The target is a nucleotide modification associated domain-containing protein from Blattabacterium cuenoti.

Target sequence: MNNISIHVVINNCKKLFKTKLKNYDMSWKYIDNYSIIDLIIAKTIRIINIQKKGFQIVKEETIENTYMDVINYIIIIMIKLNINDNDKISYHDIIYIYTQKLEKICNIIEHKSQFEYVSLNQMLKNLLYLKNNKNKILSHELEEMAFKILYITILLYLIFKSMNINEEKNYYCKLENEL

Starting minibinder sequence: GEEEEEEEKELAKKIKPKIEELLEKIKKSPKGSKEQEEAKKELKKIAKENPEVMRHAFYYLKDEEDKKAFREAFQ

All structures and outcomes described here are computed predictions, not experimental measurements.

If the edit tyrosine 60 to aspartate is introduced into the binder, predicted binding weakens, and the starting design remains the incumbent. Tyr60 packs against target Gln114, Phe115 and Glu116 and hydrogen bonds to the Glu116 backbone, whereas aspartate holds no steady contact. A short, charged side chain probably cannot cover this loop as the ring does.

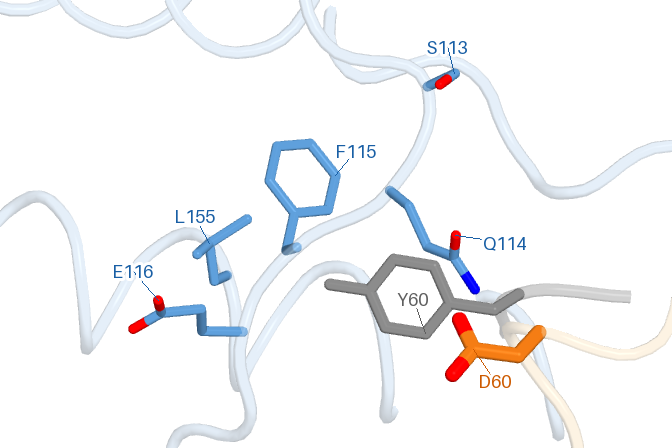
Tyrosine 60 to aspartate near target Gln114, Phe115 and Glu116, with the old side chain gray, the new one orange and target residues blue. Throughout, dashed lines are the polar contacts of just the one model drawn; the discussion ignores those that don't recur across predictions.

The histidine 56 to phenylalanine variant is predicted to bind far worse and is dropped. His56, in binder helix 3, touches target Phe115, Tyr117 and Ile159 and hydrogen bonds to the Val118 backbone. With phenylalanine, the binder cannot be placed reliably. The larger ring cannot make that bond, suggesting that the site needs histidine's particular shape and polarity.

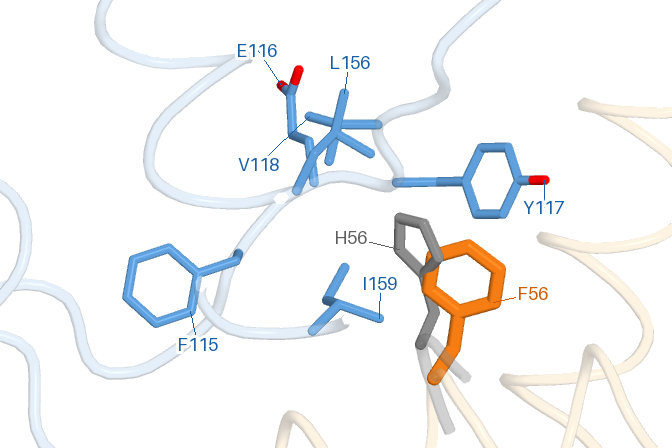
Histidine 56 to phenylalanine amid target Phe115, Tyr117, Val118 and Ile159.

A candidate combining histidine 56 to methionine with tyrosine 60 to alanine binds far more weakly than the incumbent in the model. No dependable binding mode emerges. Both rings that hydrogen bond to the target loop are gone, so their separate effects cannot be judged.

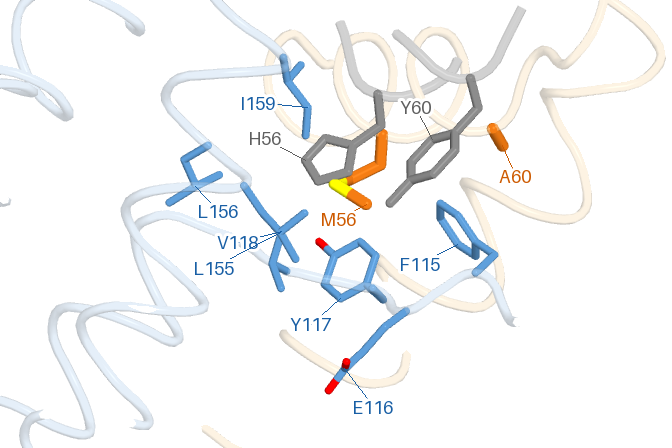
Histidine 56 to methionine and tyrosine 60 to alanine beside target Phe115 to Val118.

With the edit phenylalanine 70 to isoleucine, predicted binding stays about the same, and the incumbent stands. This helix 4 position keeps its contact with target Phe55 but loses Met163, while binder Arg55 gains hydrogen bonds to the target backbone. A smaller hydrophobic side chain appears adequate.

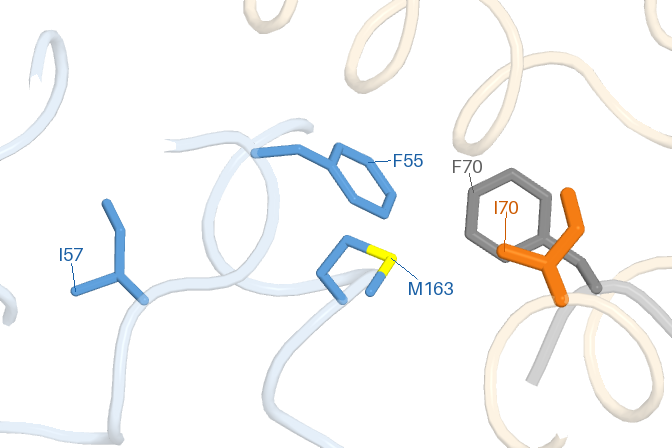
Phenylalanine 70 to isoleucine near target Phe55, Ile57 and Met163.

The methionine 54 to alanine variant is predicted to bind better and becomes the incumbent. Methionine rests against target Phe55, which alanine only grazes, and binder Glu5 loses its salt bridge to target Lys125. These losses do not explain the gain, though the smaller residue may relieve crowding.

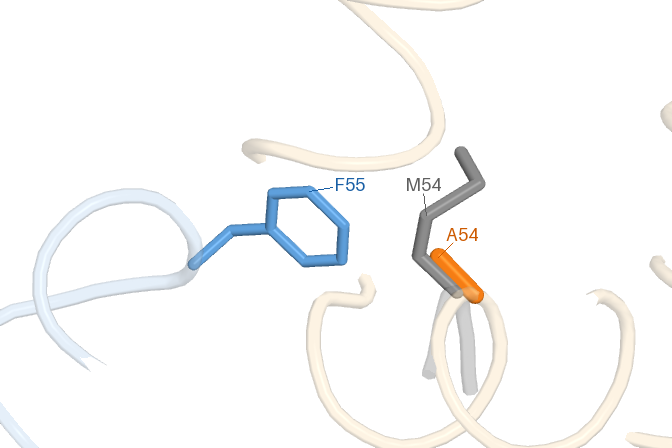
Methionine 54 to alanine beside target Phe55.

For histidine 56 to glutamine together with tyrosine 59 to proline, computed binding is far weaker than the incumbent's, and neither edit is kept. The binder's position becomes uncertain. Besides removing His56, the pair removes a ring lying on target Leu155, Leu158 and Ile159, and proline may distort helix 3. Either edit could be responsible.

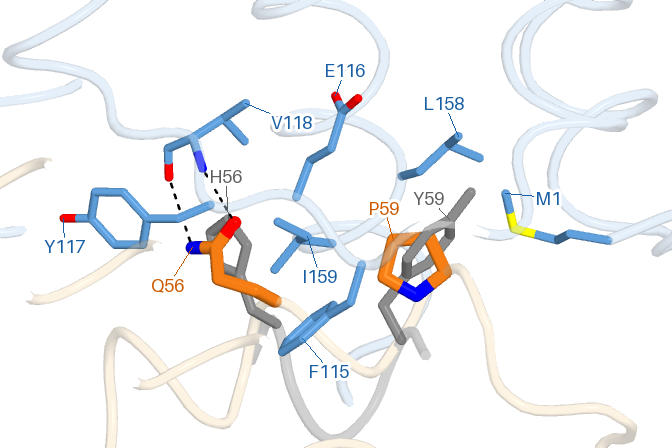
Histidine 56 to glutamine and tyrosine 59 to proline near target Phe115, Tyr117, Leu158 and Ile159.

If the binder takes the edit glutamine 75 to glutamate, expected binding is essentially unchanged, so the incumbent stays. Neither residue engages the target consistently from the binder's C-terminus, which probably leaves the added charge without a partner.

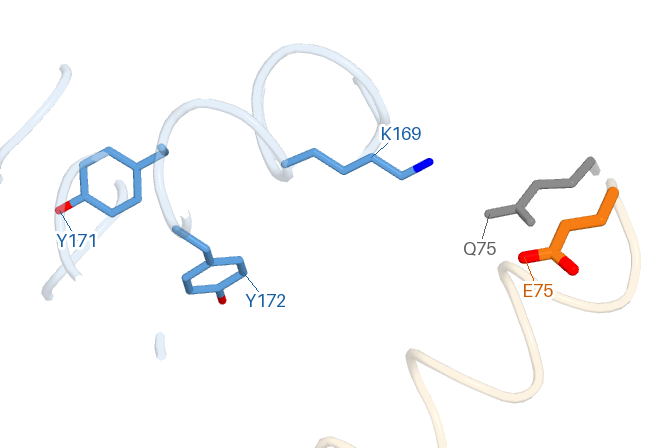
Glutamine 75 to glutamate with target Lys169, Tyr171 and Tyr172.

The valine 53 to methionine variant shows better predicted binding and is carried forward. Both residues contact target Tyr117, but the longer, flexible methionine may fit the ring more closely. Neighboring binder Glu52 trades Tyr117 for target Ser119 and a hydrogen bond to the Leu120 backbone, which may also contribute.

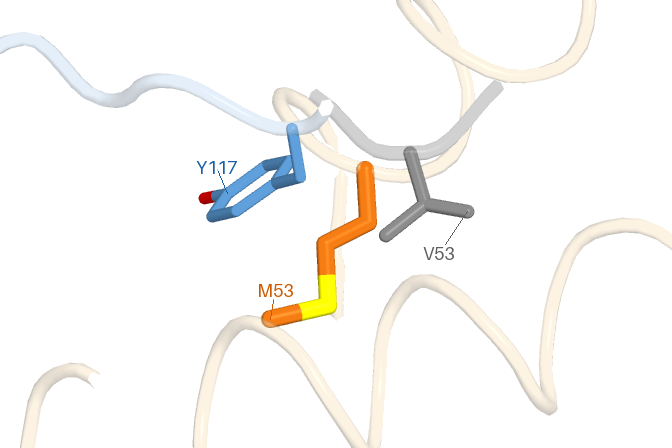
Valine 53 to methionine beside target Tyr117.

Against this incumbent, the alanine 57 to leucine candidate is modelled as the weaker binder and is set aside. Leucine packs against target Phe115, which alanine hardly reaches, but the binder shifts and helix 1 loses contacts with target Phe115, Tyr117 and Gln122. The added bulk seems to displace more than it gains.

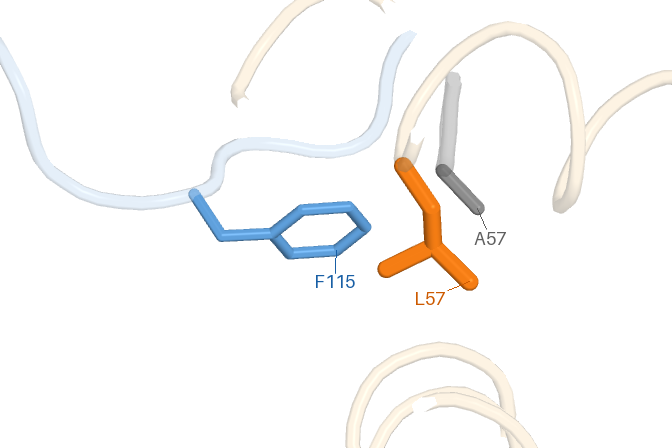
Alanine 57 to leucine beside target Phe115.

If the edit phenylalanine 70 to glutamine is introduced, predicted binding weakens greatly, and the incumbent is retained. The binder adopts a different pose, in which position 70 leaves target Phe55, touches target Leu16 and hydrogen bonds to target Asn65 and Asp69. Given that isoleucine is tolerated, the original site probably needs a hydrophobic group more than an aromatic one.

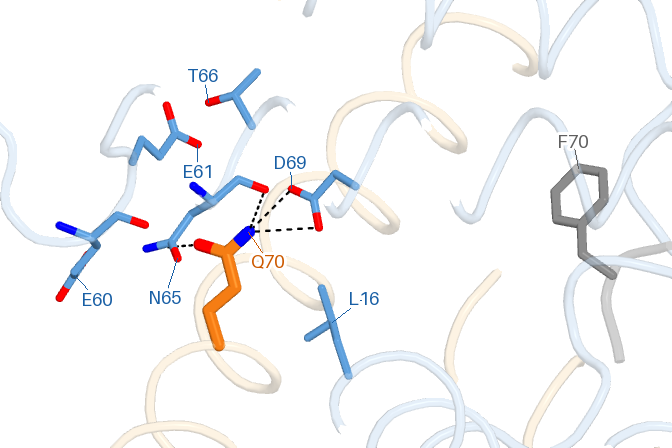
Phenylalanine 70 to glutamine near target Leu16, Asn65 and Asp69, with the old binder superimposed on the new pose.

The variant pairing lysine 16 to leucine with isoleucine 19 to valine is predicted to bind better, and both edits enter the incumbent. In helix 1, Leu16 keeps lysine's contact with target Phe115, offering the ring an uncharged, hydrophobic partner. Position 19 has no steady contact in either form. Binder Tyr59 gives up target Leu155 but gains Ser162 and Asn3, including a hydrogen bond from its own backbone to Asn3. Neither edit can be credited alone.

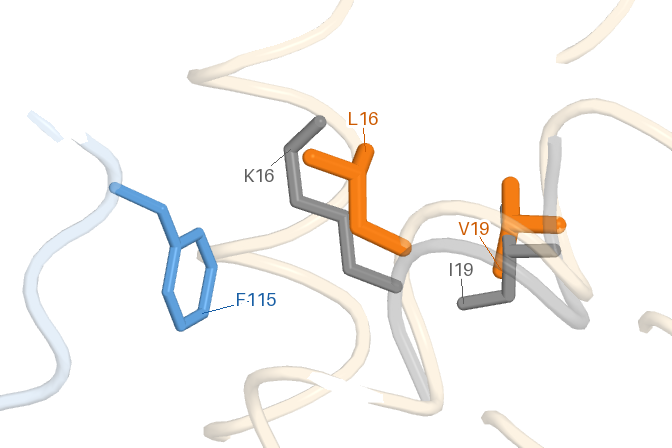
Lysine 16 to leucine and isoleucine 19 to valine, with target Phe115.

The glutamate 7 to lysine candidate and the incumbent bind about equally in the model, and the edit is not adopted. Neither side chain has a lasting target contact, consistent with the charge reversal mattering little.

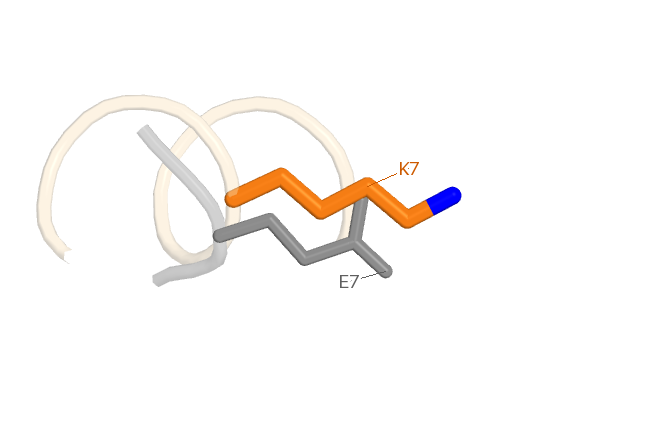
Glutamate 7 to lysine, with no target residue close enough to draw.

If glutamate 7 to lysine is combined with histidine 56 to serine, predicted binding falls steeply, and both edits are discarded. The model finds no convincing placement. Since Lys7 alone is neutral, serine is the likely cause: although polar, it is probably too short to reproduce histidine's packing and its bond to target Val118.

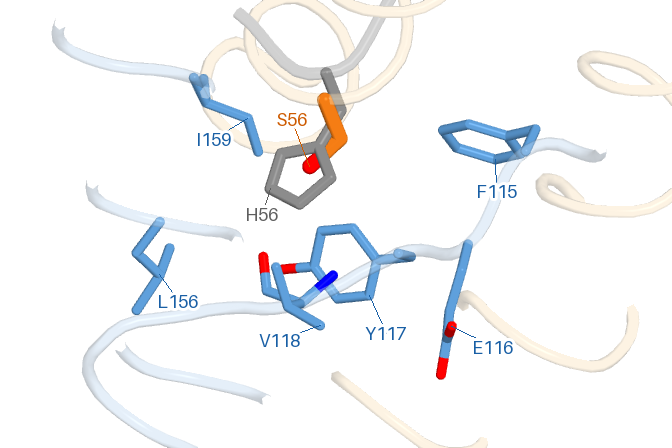
Histidine 56 to serine amid target Phe115, Tyr117, Val118 and Ile159.

The lysine 44 to arginine variant is expected to bind about as well as the incumbent, which stays in place. The edit preserves the charge at a helix 2 position outside the interface, and the contacts of binder Phe58 and Tyr59 rearrange only modestly.

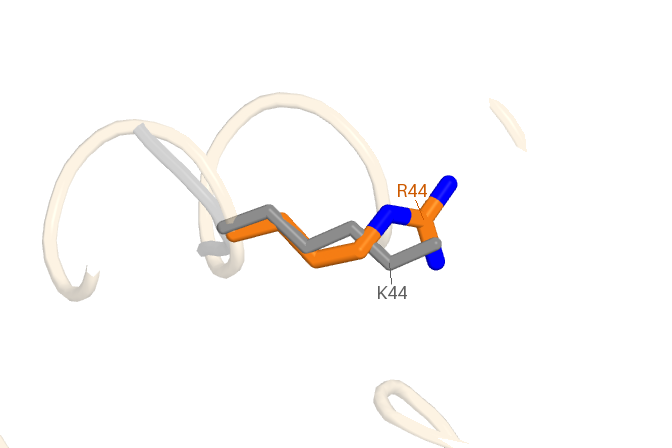
Lysine 44 to arginine, with no target residue within drawing range.

With glutamate 10 to lysine and lysine 27 to arginine together, computed binding is weaker than the incumbent's, and the pair is rejected. Neither position contacts the target steadily before or after. Binder Ala47, Pro51 and Ala54 nevertheless all lose target Phe55, despite gains elsewhere. That loss may account for the result, but how either edit would cause it is unclear.

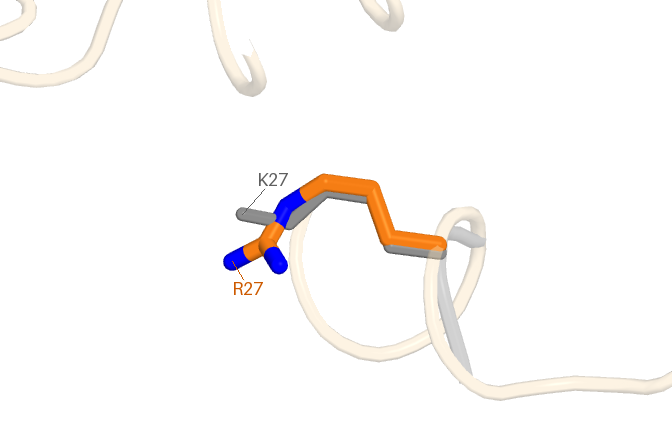
Lysine 27 to arginine, with the old binder superimposed on the new pose and no target residue near enough to show.

If the binder receives the edit proline 51 to arginine, predicted binding weakens, and the incumbent holds. Pro51, at the start of helix 3, sits against target Phe55, while arginine finds no stable partner. The binder shifts, Ala47 also loses target Phe55, and Glu52 loses target Ser119 and Leu120. Proline's compact, rigid ring probably both suits the aromatic surface and positions the helix.

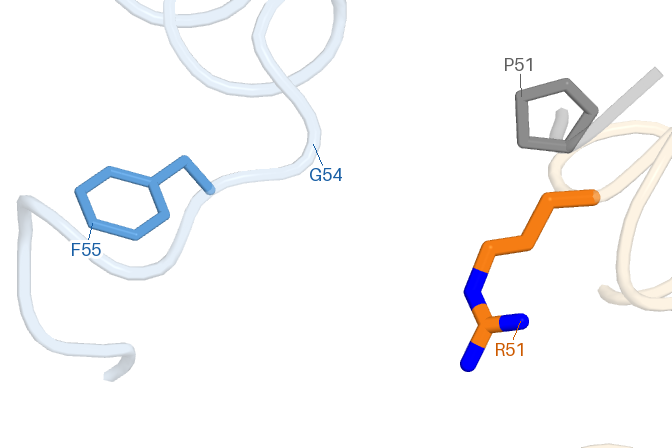
Proline 51 to arginine beside target Gly54 and Phe55.

The tyrosine 59 to phenylalanine variant is predicted to bind worse and is not retained. The ring keeps target Leu158, Ile159 and Ser162 and adds Met1 and Leu155, but the contact and hydrogen bond with Asn3 disappear. Binder Glu64 also loses target Met1, and binder Lys67 its bond to Asn3. Because the bond from position 59 uses its backbone, the hydroxyl probably helps indirectly, by favoring an arrangement that engages the target's N-terminus.

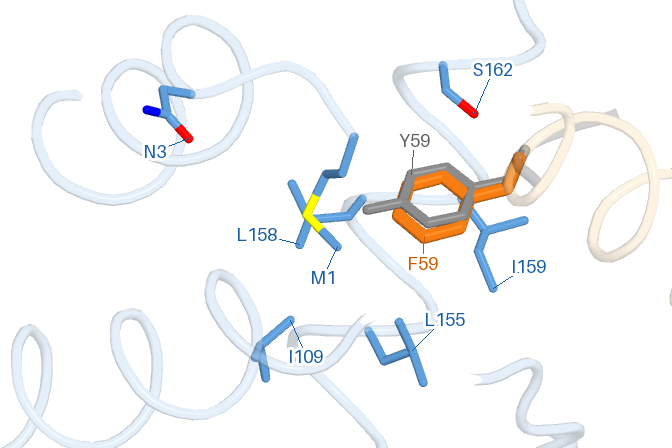
Tyrosine 59 to phenylalanine near target Met1, Asn3, Leu155, Leu158, Ile159 and Ser162.

The best design overall carries methionine 54 to alanine, valine 53 to methionine, lysine 16 to leucine and isoleucine 19 to valine. It is predicted to bind far better than the starting design, with a confidently modelled interface.

Final sequence: GEEEEEEEKELAKKILPKVEELLEKIKKSPKGSKEQEEAKKELKKIAKENPEMARHAFYYLKDEEDKKAFREAFQ

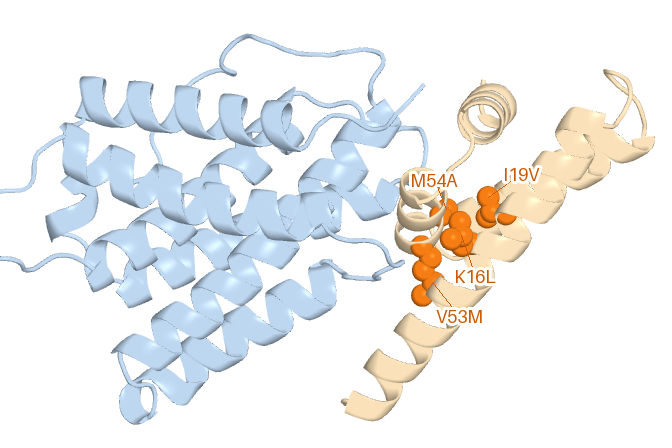
The final complex, with the target pale blue, the binder pale orange and side chains that differ from the start as orange spheres.

Against this target, the predictions favor an interface centered on binder helix 3. His56 packs against the target's Phe115 to Val118 loop and hydrogen bonds to its backbone, and no candidate that replaces it retains a reliable pose. Tyrosine is favored at 60, along the same loop, and at 59, between target Leu158, Ile159 and the N-terminus. Target Tyr117 is well served by methionine at 53, and target Phe115 by leucine at 16, the latter tested only alongside Val19. Around target Phe55, the predictions favor proline at 51, a small residue at 54 and a hydrophobic one at 70. They disfavor leucine's bulk at 57, aspartate at 60, arginine at 51 and glutamine at 70. Edits to charged residues away from the interface bring no predicted gain and, in combination, can cost contacts.